# Fitting a helical minibinder to a Cryptosporangium anti-anti-sigma factor

This site on the Cryptosporangium anti-anti-sigma factor mixes exposed hydrophobic side chains with acidic loops and a helix bearing both charges. A binder has to cover the greasy parts without stranding the polar groups between them. All structures and outcomes here are computed predictions, not measurements.

Target sequence: MKDEVRVDGERPEFVPHGDGPPPAAATVSVQNQGDADREAFALVTFVGEIDLGTAPALGDTVLRGTTEATAVVLDLSAVTFLDSAGVRLLDNLVHAYEGRGCVVRLVAPEHGVARFTLTLCAFRSDLVETTVSAARDSLN

Starting binder, 74 residues: MTEEEKKEVRRRIELTKIEIATSELFASLKIEKISKEAKSPEDEKARVEDAPQKYRTAVKEHKETLKELEALLQ

This is the structural model for those sequences.
């Protein structure tokens, strides 16, 4: 149940910034939740910078990681930068999920970086919850 | 074009307009984040020089995309 994708951020190519592997500017992981006792959903966790440099690589991978899900929670709690390209990614994901009958919710804590951008871009507030627990509860 | 296809085009138009309208703000916010997190002057300089150009390039592309999308609704 642990799928993770790392995307290197917007950096000058071919210029080392340290001795180890460069830090990933963004990661996304998919963890399927639920068992016989609870409603199943896919938890998609974004970490880092979801922006014009990182967002283009994420969409198909997230959709492929959630092909069997009938409910998805997009958790943005650990996002440290979200721009309008990131909002386009999220909008495309929501469109794809709703087009196949999959229920989708987003998690963006109040006063967090992701919440600021979602509000600025007039993202669908009916889909946005403050915590994963609240998003999970709204699926029922 | 079907009504469903027109709806999708209008949705893409609205999002593209938002991307254009917010580009300078996000470029500034990105530079601010880079400056706070830079580990060295060399790291800061490389990242600060790159980010605004990418946002400018994206705006040029978005403006062309917007023209194409609007033409579909004529």
């Amino acid at each position: 149940m642990k799928d993770e994708v790392r995307v290197d951020g917007e950096r000058p190519e071919f210029v080392p910034h340290g001795d180890g592997p460069p830090p990933a500017a963004a990661t996304v992981s998919v963890q399927n939740q639920g068992d016989a006792d609870r409603e199943a959903f896919a938890l998609v966790t974004f970490v880092g910078e979801i922006d014009l440099g990182t967002a283009p690589a994420l969409g198909d991978t997230v959709l492929r990681g959630t092909t069997e899900a009938t409910a998805v929670v997009l958790d943005l709690s650990a996002v440290t930068f979200l721009d309008s390209a990131g909002v386009r990614l999220l909008d495309n994901l929501v469109h794809a999920y709703e087009g196949r009958g999959c229920v989708v919710r987003l998690v963006a804590p109040e006063h967090g970086v992701a919440r600021f951008t979602l509000t600025l871009c007039a993202f669908r507030s009916d889909l946005v919850e403050t915590t994963v627990s609240a998003a999970r509860d709204s699926l029922n | 074009m079907t009504e469903e296809e027109k709806k999708e085009v209008r949705r893409r138009i609205e999002l593209t307009k938002i991307e254009i309208a917010t580009s300078e703000l996000f470029a500034s916010l990105k530079i601010e984040k880079i400056s706070k997190e830079a580990k060295s002057p060399e790291d800061e300089k490389a990242r600060v020089e790159d980010a605004p150009q990418k946002y400018r390039t994206a705006v040029k592309e978005h403006k062309e995309t917007l023209k194409e999308l609007e033409a579909l609704l004529q």

The binder's first helix runs from target His95 and Arg88, past Leu120, to Phe81 and Glu49, while its second helix meets target Leu52 and Asp83. Each candidate edits the binder and is compared with the parent sequence, the best design up to that point.

## Candidate 1

In Glu19→Ala + Lys33→Glu + Glu37→Asp + Asp43→Trp, the first two edits replace salt-bridge partners of target Arg88 and Glu49, respectively. Binder Glu37 lies near that same Glu49, and Asp43 grazes target His17.

The predicted binding verdict is much worse, and the parent sequence stays. No reliable binding mode emerges. Removing both bridges and facing Glu49 with another acid probably hurts, though no edit is isolated.

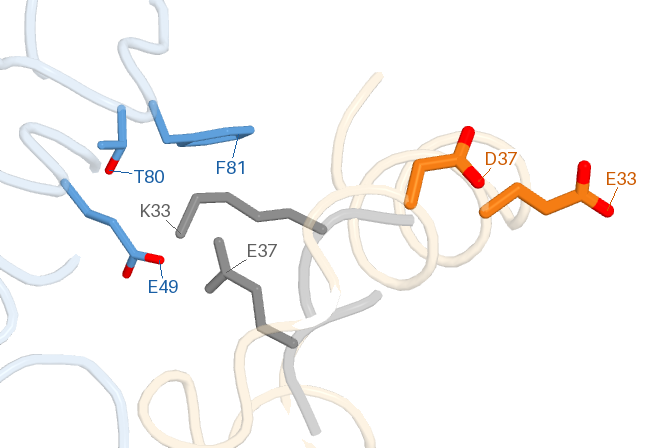
Lys33→Glu and Glu37→Asp, laid onto the parent's pose by target Glu49, Thr80 and Phe81, with old side chains gray, new ones orange and target residues blue. Each close-up shows one of several predicted models, with close polar atoms joined by dashes; only those that persist from model to model count as bonds in the text.

## Candidate 2

Ala27→Ser adds a hydroxyl at a first-helix position with no lasting hold on the target.

Carrying it, the modelled complex appears more stable, and the edit is kept. Ser27 makes no regular contact either, so the contacts leave the gain unexplained.

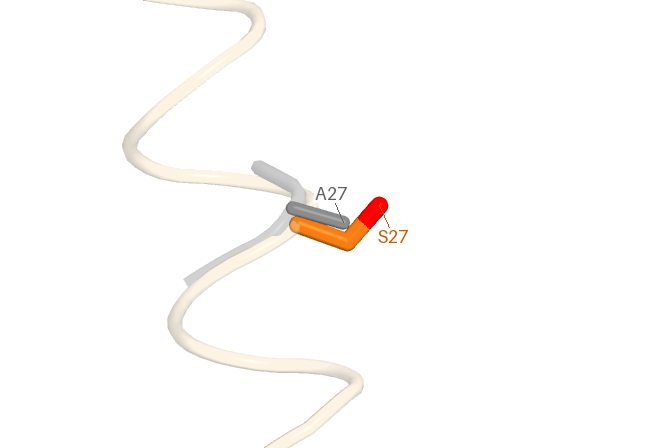
Ala27→Ser, with no target residue close enough to draw.

## Candidate 3

Glu24→Pro puts proline within the first helix, replacing a residue that does not engage the target.

Little effect on affinity is expected, and the edit is dropped. Pro24 also stays off the target, while binder Arg11 loses its packing against target His95. Proline usually strains a helix, so this tolerance should not be generalized.

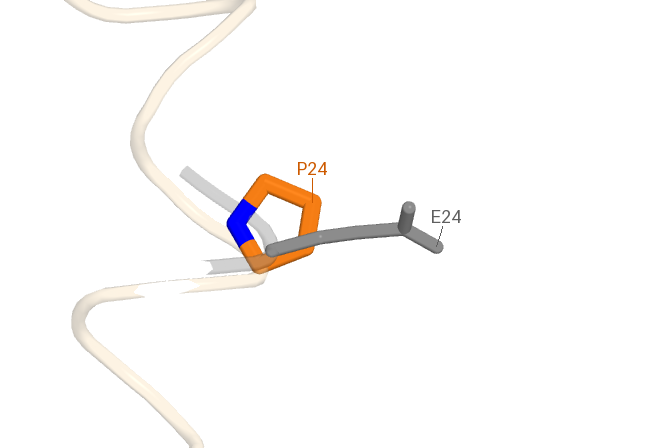
Glu24→Pro, with no target residue within drawing range.

## Candidate 4

Lys39→Arg keeps a positive charge in the binder's connecting loop, where the lysine has no consistent target partner.

The edit is predicted to be neutral for binding and is not retained. Arg39 only brushes target Pro23, apparently too lightly to matter.

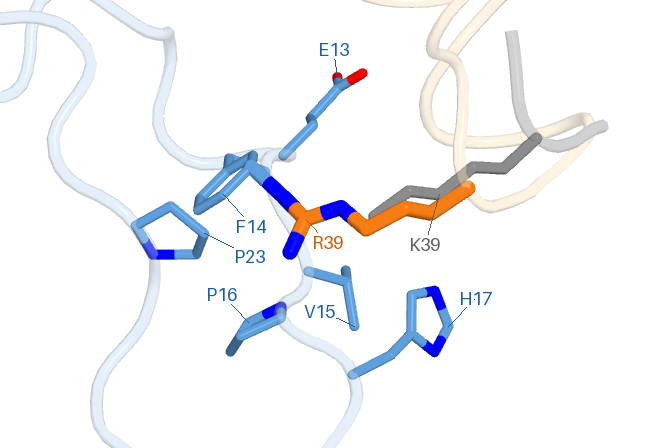
Lys39→Arg near target Glu13 through His17 and Pro23.

## Candidate 5

Tyr55→Gln replaces a second-helix ring that rests against target Leu52 and Asp83 and hydrogen-bonds to the latter.

Computed binding worsens sharply, so Tyr55 stays. Gln55 holds neither partner. Binder Leu29 also leaves target Phe81, and binder Lys54 loses a salt bridge to target Glu10. Glutamine can hydrogen-bond, but probably lacks the reach and broad face to serve a leucine and an aspartate together.

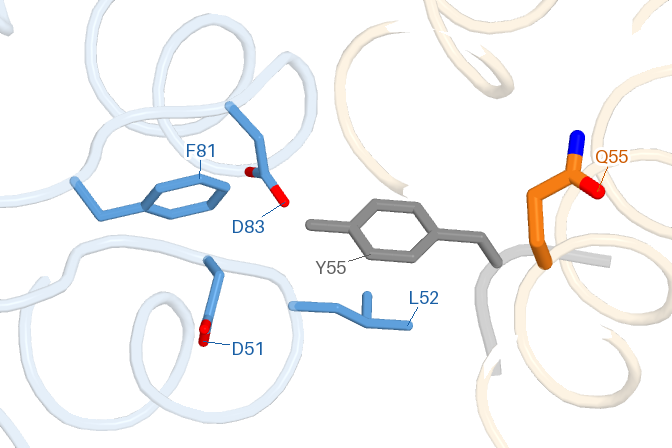
Tyr55→Gln beside target Asp51, Leu52, Phe81 and Asp83.

## Candidate 6

Arg11→Phe + Arg12→Gln + Glu19→Pro + Asp50→Glu changes two salt-bridging residues: Arg11 pairs with target Asp91, and Glu19 with target Arg88. Binder Arg12 sits near Arg88's like charge, and Asp50 has no settled contact.

The predicted complex appears far less stable than the parent's, and the set is discarded. The binder cannot be placed with confidence. Two lost charge pairs and a proline in the interface helix are plausible causes, but cannot be separated.

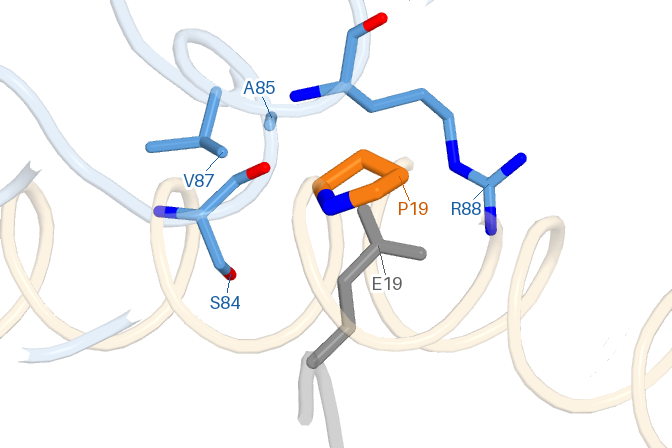
Glu19→Pro, laid onto the parent's pose near target Ser84, Ala85, Val87 and Arg88.

## Candidate 7

Next is Glu8→Asp + Glu19→Tyr + Phe26→Trp + Arg47→Lys. Binder Glu8 hydrogen-bonds to target His95, Glu19 pairs with target Arg88, and Phe26 nestles among target Asp83, Ser84, Thr117 and Leu120. Arg47 has no regular partner.

The expected effect on affinity is strongly detrimental, and nothing carries forward. Trp26 keeps the same neighbors, but Asp8 scarcely reaches His95, and Tyr19 lies against target Ser84, Val87 and Arg88 without a salt bridge. Binder Leu15 and Thr16 let go of Arg88, and Arg11 of His95. A weakened grip on this target helix may explain the loss, so tryptophan cannot be judged alone.

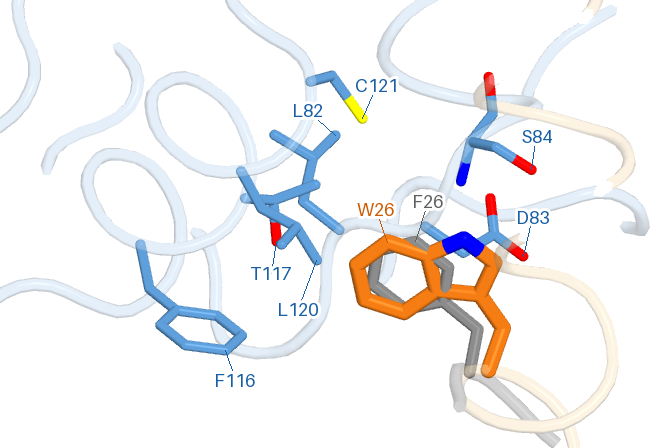
Phe26→Trp among target Asp83, Ser84, Phe116, Thr117, Leu120 and Cys121.

## Candidate 8

Glu19→Asp + Glu37→Asp + Ser40→Asp + Pro52→Val shortens two acids, the first touching target Ser84 and bridging to Arg88, the second near target Glu49. Binder Ser40 in the loop and Pro52 in the second helix do not engage the target.

Together these edits are a predicted improvement for binding, and all four enter the parent sequence. Asp19 keeps the salt bridge and hydrogen-bonds to Ser84, while binder Arg11 gains a hydrogen bond to target Asn92. Asp37 remains near Glu49, and Asp40 and Val52 stay uninvolved. Binder Glu8 loses its His95 packing and Lys54 its Glu10 bridge. The shorter acid at 19 may fit better, or removing proline may steady the second helix, but neither is tested alone.

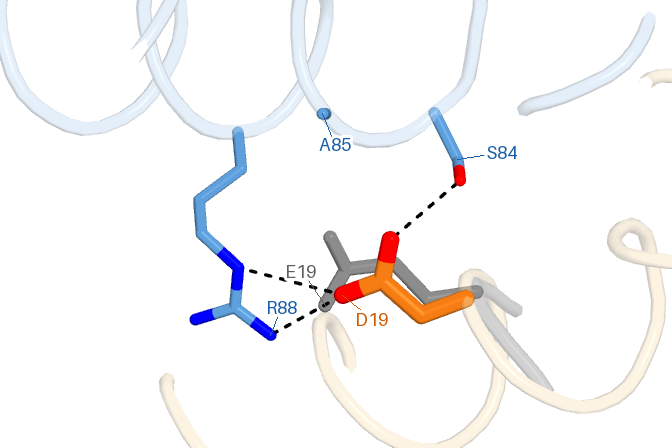
Glu19→Asp beside target Ser84, Ala85 and Arg88.

## Candidate 9

Leu15→Val + Asp19→Glu + Phe26→Tyr + Lys30→Leu spans the first helix's binding face. Leu15 leans on target Arg88 and Asp91, Asp19 bonds to Ser84 and Arg88, and Phe26 occupies the patch by Leu120. Lys30 bridges target Glu49 and Asp51 while touching Phe81.

Predicted binding is much worse, leaving the parent sequence unchanged. No dependable arrangement is found. Glutamate at 19 was compatible with docking earlier, so suspicion falls more on the other edits, including the loss of lysine between two target acids.

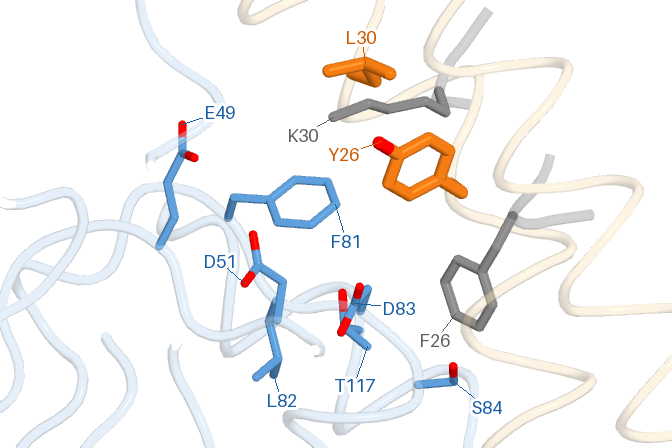
Phe26→Tyr and Lys30→Leu near target Glu49, Asp51, Phe81, Asp83, Ser84 and Thr117.

## Candidate 10

Glu4→Ala trims an acid near the binder's N-terminus that makes no sustained target contact.

The modelled complex appears about as stable as the parent's, and Glu4 stays. Ala4 is equally uninvolved, consistent with a position outside the interface.

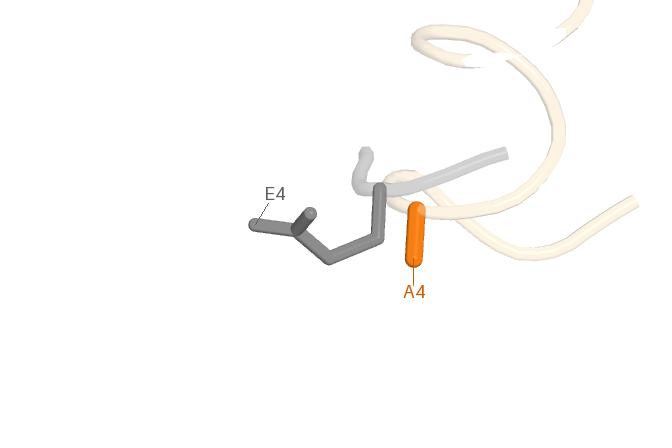
Glu4→Ala, with no target residue near enough to show.

## Candidate 11

Ile18→Phe enlarges a first-helix side chain that sits against target Cys121.

The predicted effect on affinity is detrimental, so isoleucine stays. Phe18 keeps Cys121 and also reaches target Ser84. The extra contact does not pay, perhaps because a rigid ring fits awkwardly beside that small polar residue.

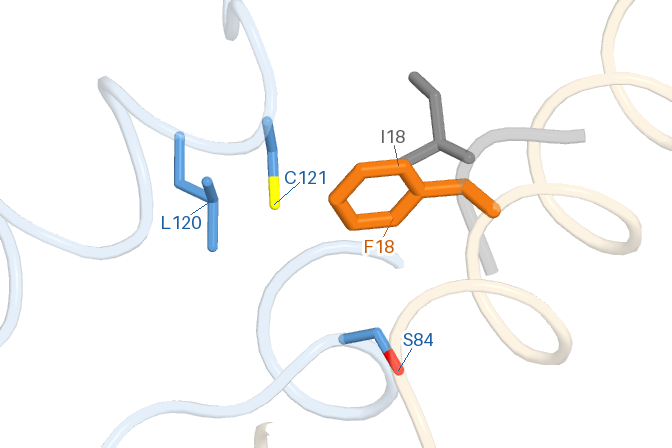
Ile18→Phe next to target Ser84, Leu120 and Cys121.

## Candidate 12

Asp19→Pro + Leu25→Ala + Asp37→Asn + Tyr55→Leu alters both helices. Asp19 holds target Ser84 and Arg88, Leu25 skims Leu120, Asp37 neighbors Glu49, and Tyr55 engages Leu52 and Asp83.

This set is a large predicted setback for binding and is not adopted. The model settles on no trustworthy placement. Losing Tyr55 was costly alone, and proline at 19 probably compounds that by removing the Arg88 bridge and straining the helix.

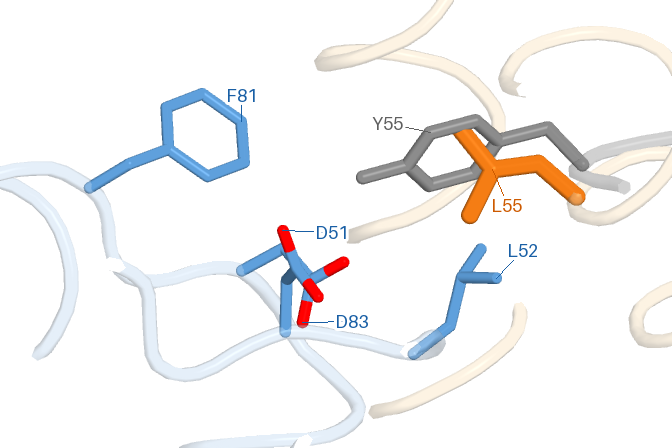
Tyr55→Leu, laid onto the parent's pose by target Asp51, Leu52, Phe81 and Asp83.

## Candidate 13

Arg12→Gln neutralizes a first-helix residue that has no persistent contact in the parent sequence, though it began near target Arg88.

Computed binding improves, and Gln12 is carried forward. It hydrogen-bonds to Arg88, and binder Lys54 now rests against target Glu10. A neutral amide can accept a bond from arginine where another arginine would be repelled, which likely explains the gain. In candidate 6, the accompanying edits presumably masked any benefit.

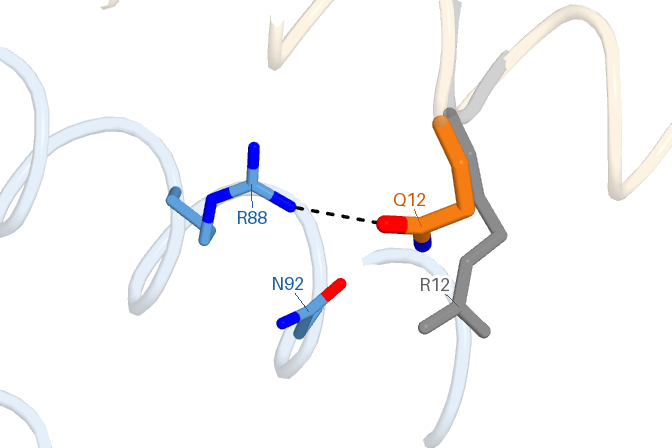
Arg12→Gln facing target Arg88 and Asn92.

## Candidate 14

Phe26→Glu substitutes an acid for the ring set among target Asp83, Ser84, Thr117 and Leu120.

With it, the predicted complex appears far less stable, and Phe26 stays. Glu26 hydrogen-bonds to the side chain and backbone of Ser84, but gives up Thr117 and Leu120 and brings negative charge beside Asp83. Binder Lys54 also slips off target Glu10. The new bonds seem a poor exchange for hydrophobic cover, especially with repulsion added.

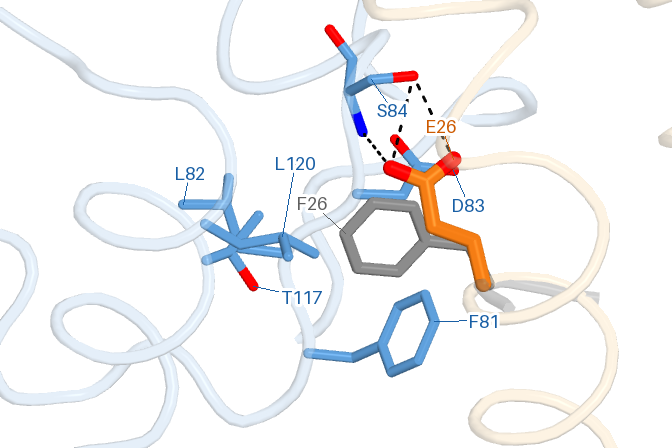
Phe26→Glu amid target Phe81, Asp83, Ser84, Thr117 and Leu120.

## Candidate 15

In Ile18→Asn + Asp37→Asn + Ala51→Ile + Tyr55→Ile, the outgoing Ile18 touches target Cys121, Asp37 lies near Glu49, and Tyr55 holds Leu52 and Asp83. Binder Ala51 has no regular partner.

The effect on affinity is expected to be severely detrimental, and the parent sequence stands. Asn18 still meets Cys121, but the other three new residues keep no hold on the target. Binder Ala58 reaches target Leu52, among other small gains, while binder Leu29 and Lys33 lose target Phe81 and Thr80, respectively. The missing tyrosine is the likeliest cause, echoing candidate 5.

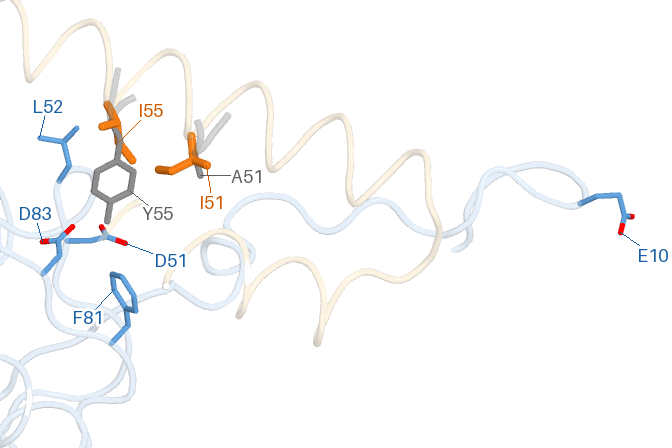
Tyr55→Ile and Ala51→Ile near target Glu10, Asp51, Leu52, Phe81 and Asp83.

## Candidate 16

Leu29→Phe puts a ring where the binder's first helix meets target Phe81.

The change is computed to be neutral for binding and is not kept. Phe29 touches target Phe81 and Phe116, and binder Phe26 adds target Cys121. This spot seems to accept either hydrophobic side chain without rewarding extra bulk.

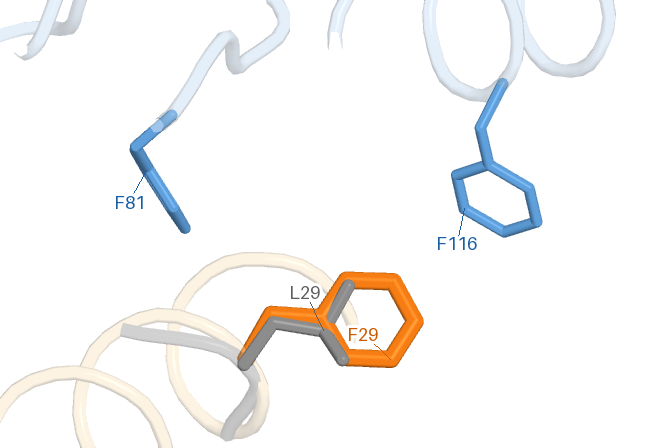
Leu29→Phe with target Phe81 and Phe116.

## Candidate 17

Arg11→Asn + Phe26→Val + Arg47→Gln + His62→Asp replaces Arg11, which engages target Asp91, Asn92 and His95, and Phe26, which covers the Thr117 and Leu120 patch. Binder Arg47 and His62 only graze target Glu49 and Arg88, respectively.

The predicted verdict is much worse binding, and the edits are dropped. The binder docks differently, with Val26 against target Phe81 and Val113 and the other new residues disengaged. Shrinking both Arg11 and Phe26 probably removes what held the first helix in register.

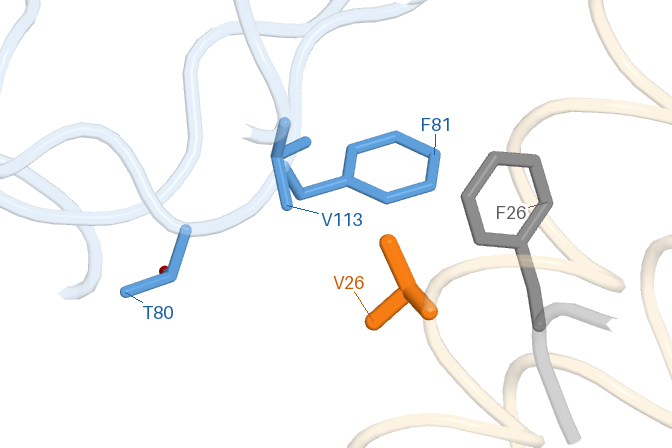
Phe26→Val, with the old binder laid onto the new pose near target Thr80, Phe81 and Val113.

## The resulting design

Candidate 13 is the best overall, combining Arg12→Gln + Glu19→Asp + Ala27→Ser + Glu37→Asp + Ser40→Asp + Pro52→Val. It is predicted to bind far better than the starting design, with a confidently modelled interface.

Final sequence: MTEEEKKEVRRQIELTKIDIATSELFSSLKIEKISKDAKDPEDEKARVEDAVQKYRTAVKEHKETLKELEALLQ

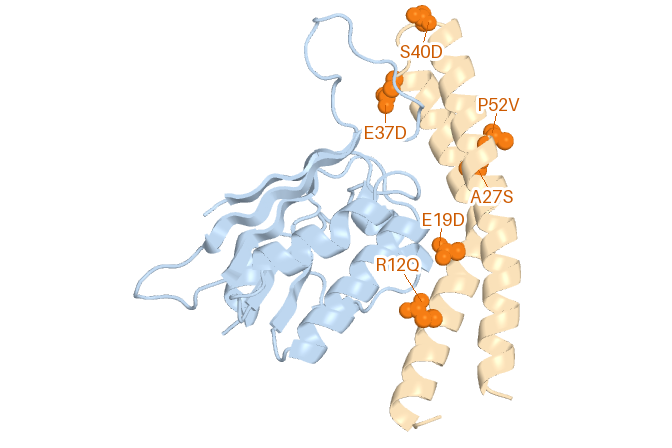
The final complex, with the target pale blue, the binder pale orange and side chains that differ from the start as orange spheres.

## What this target wants

The predictions favor two aromatic anchors on the binder: Phe26 over target Thr117 and Leu120, and Tyr55 against target Leu52 and Asp83. Single edits support both most directly. Moderate hydrophobic side chains suffice nearby, with isoleucine preferred to phenylalanine at binder position 18 and either leucine or phenylalanine tolerated at 29.

Around target Arg88, the models favor hydrogen-bond acceptors and negative charge, supplied by binder Gln12, Thr16 and Asp19, with Leu15 lying alongside. Target acids are met by bases: binder Arg11 for Asp91, Lys30 for Glu49 and Asp51, and Lys33 for Glu49. Apart from Gln12, support for these choices comes from modelled contacts and combined edits, so it is less certain.

The predictions argue against an acid at binder position 26, positive charge at 12, replacing Tyr55 with something smaller, and stripping several salt bridges at once. Extra contacts alone do not reliably raise predicted affinity, and the favored side chains match their target neighbors in both size and charge.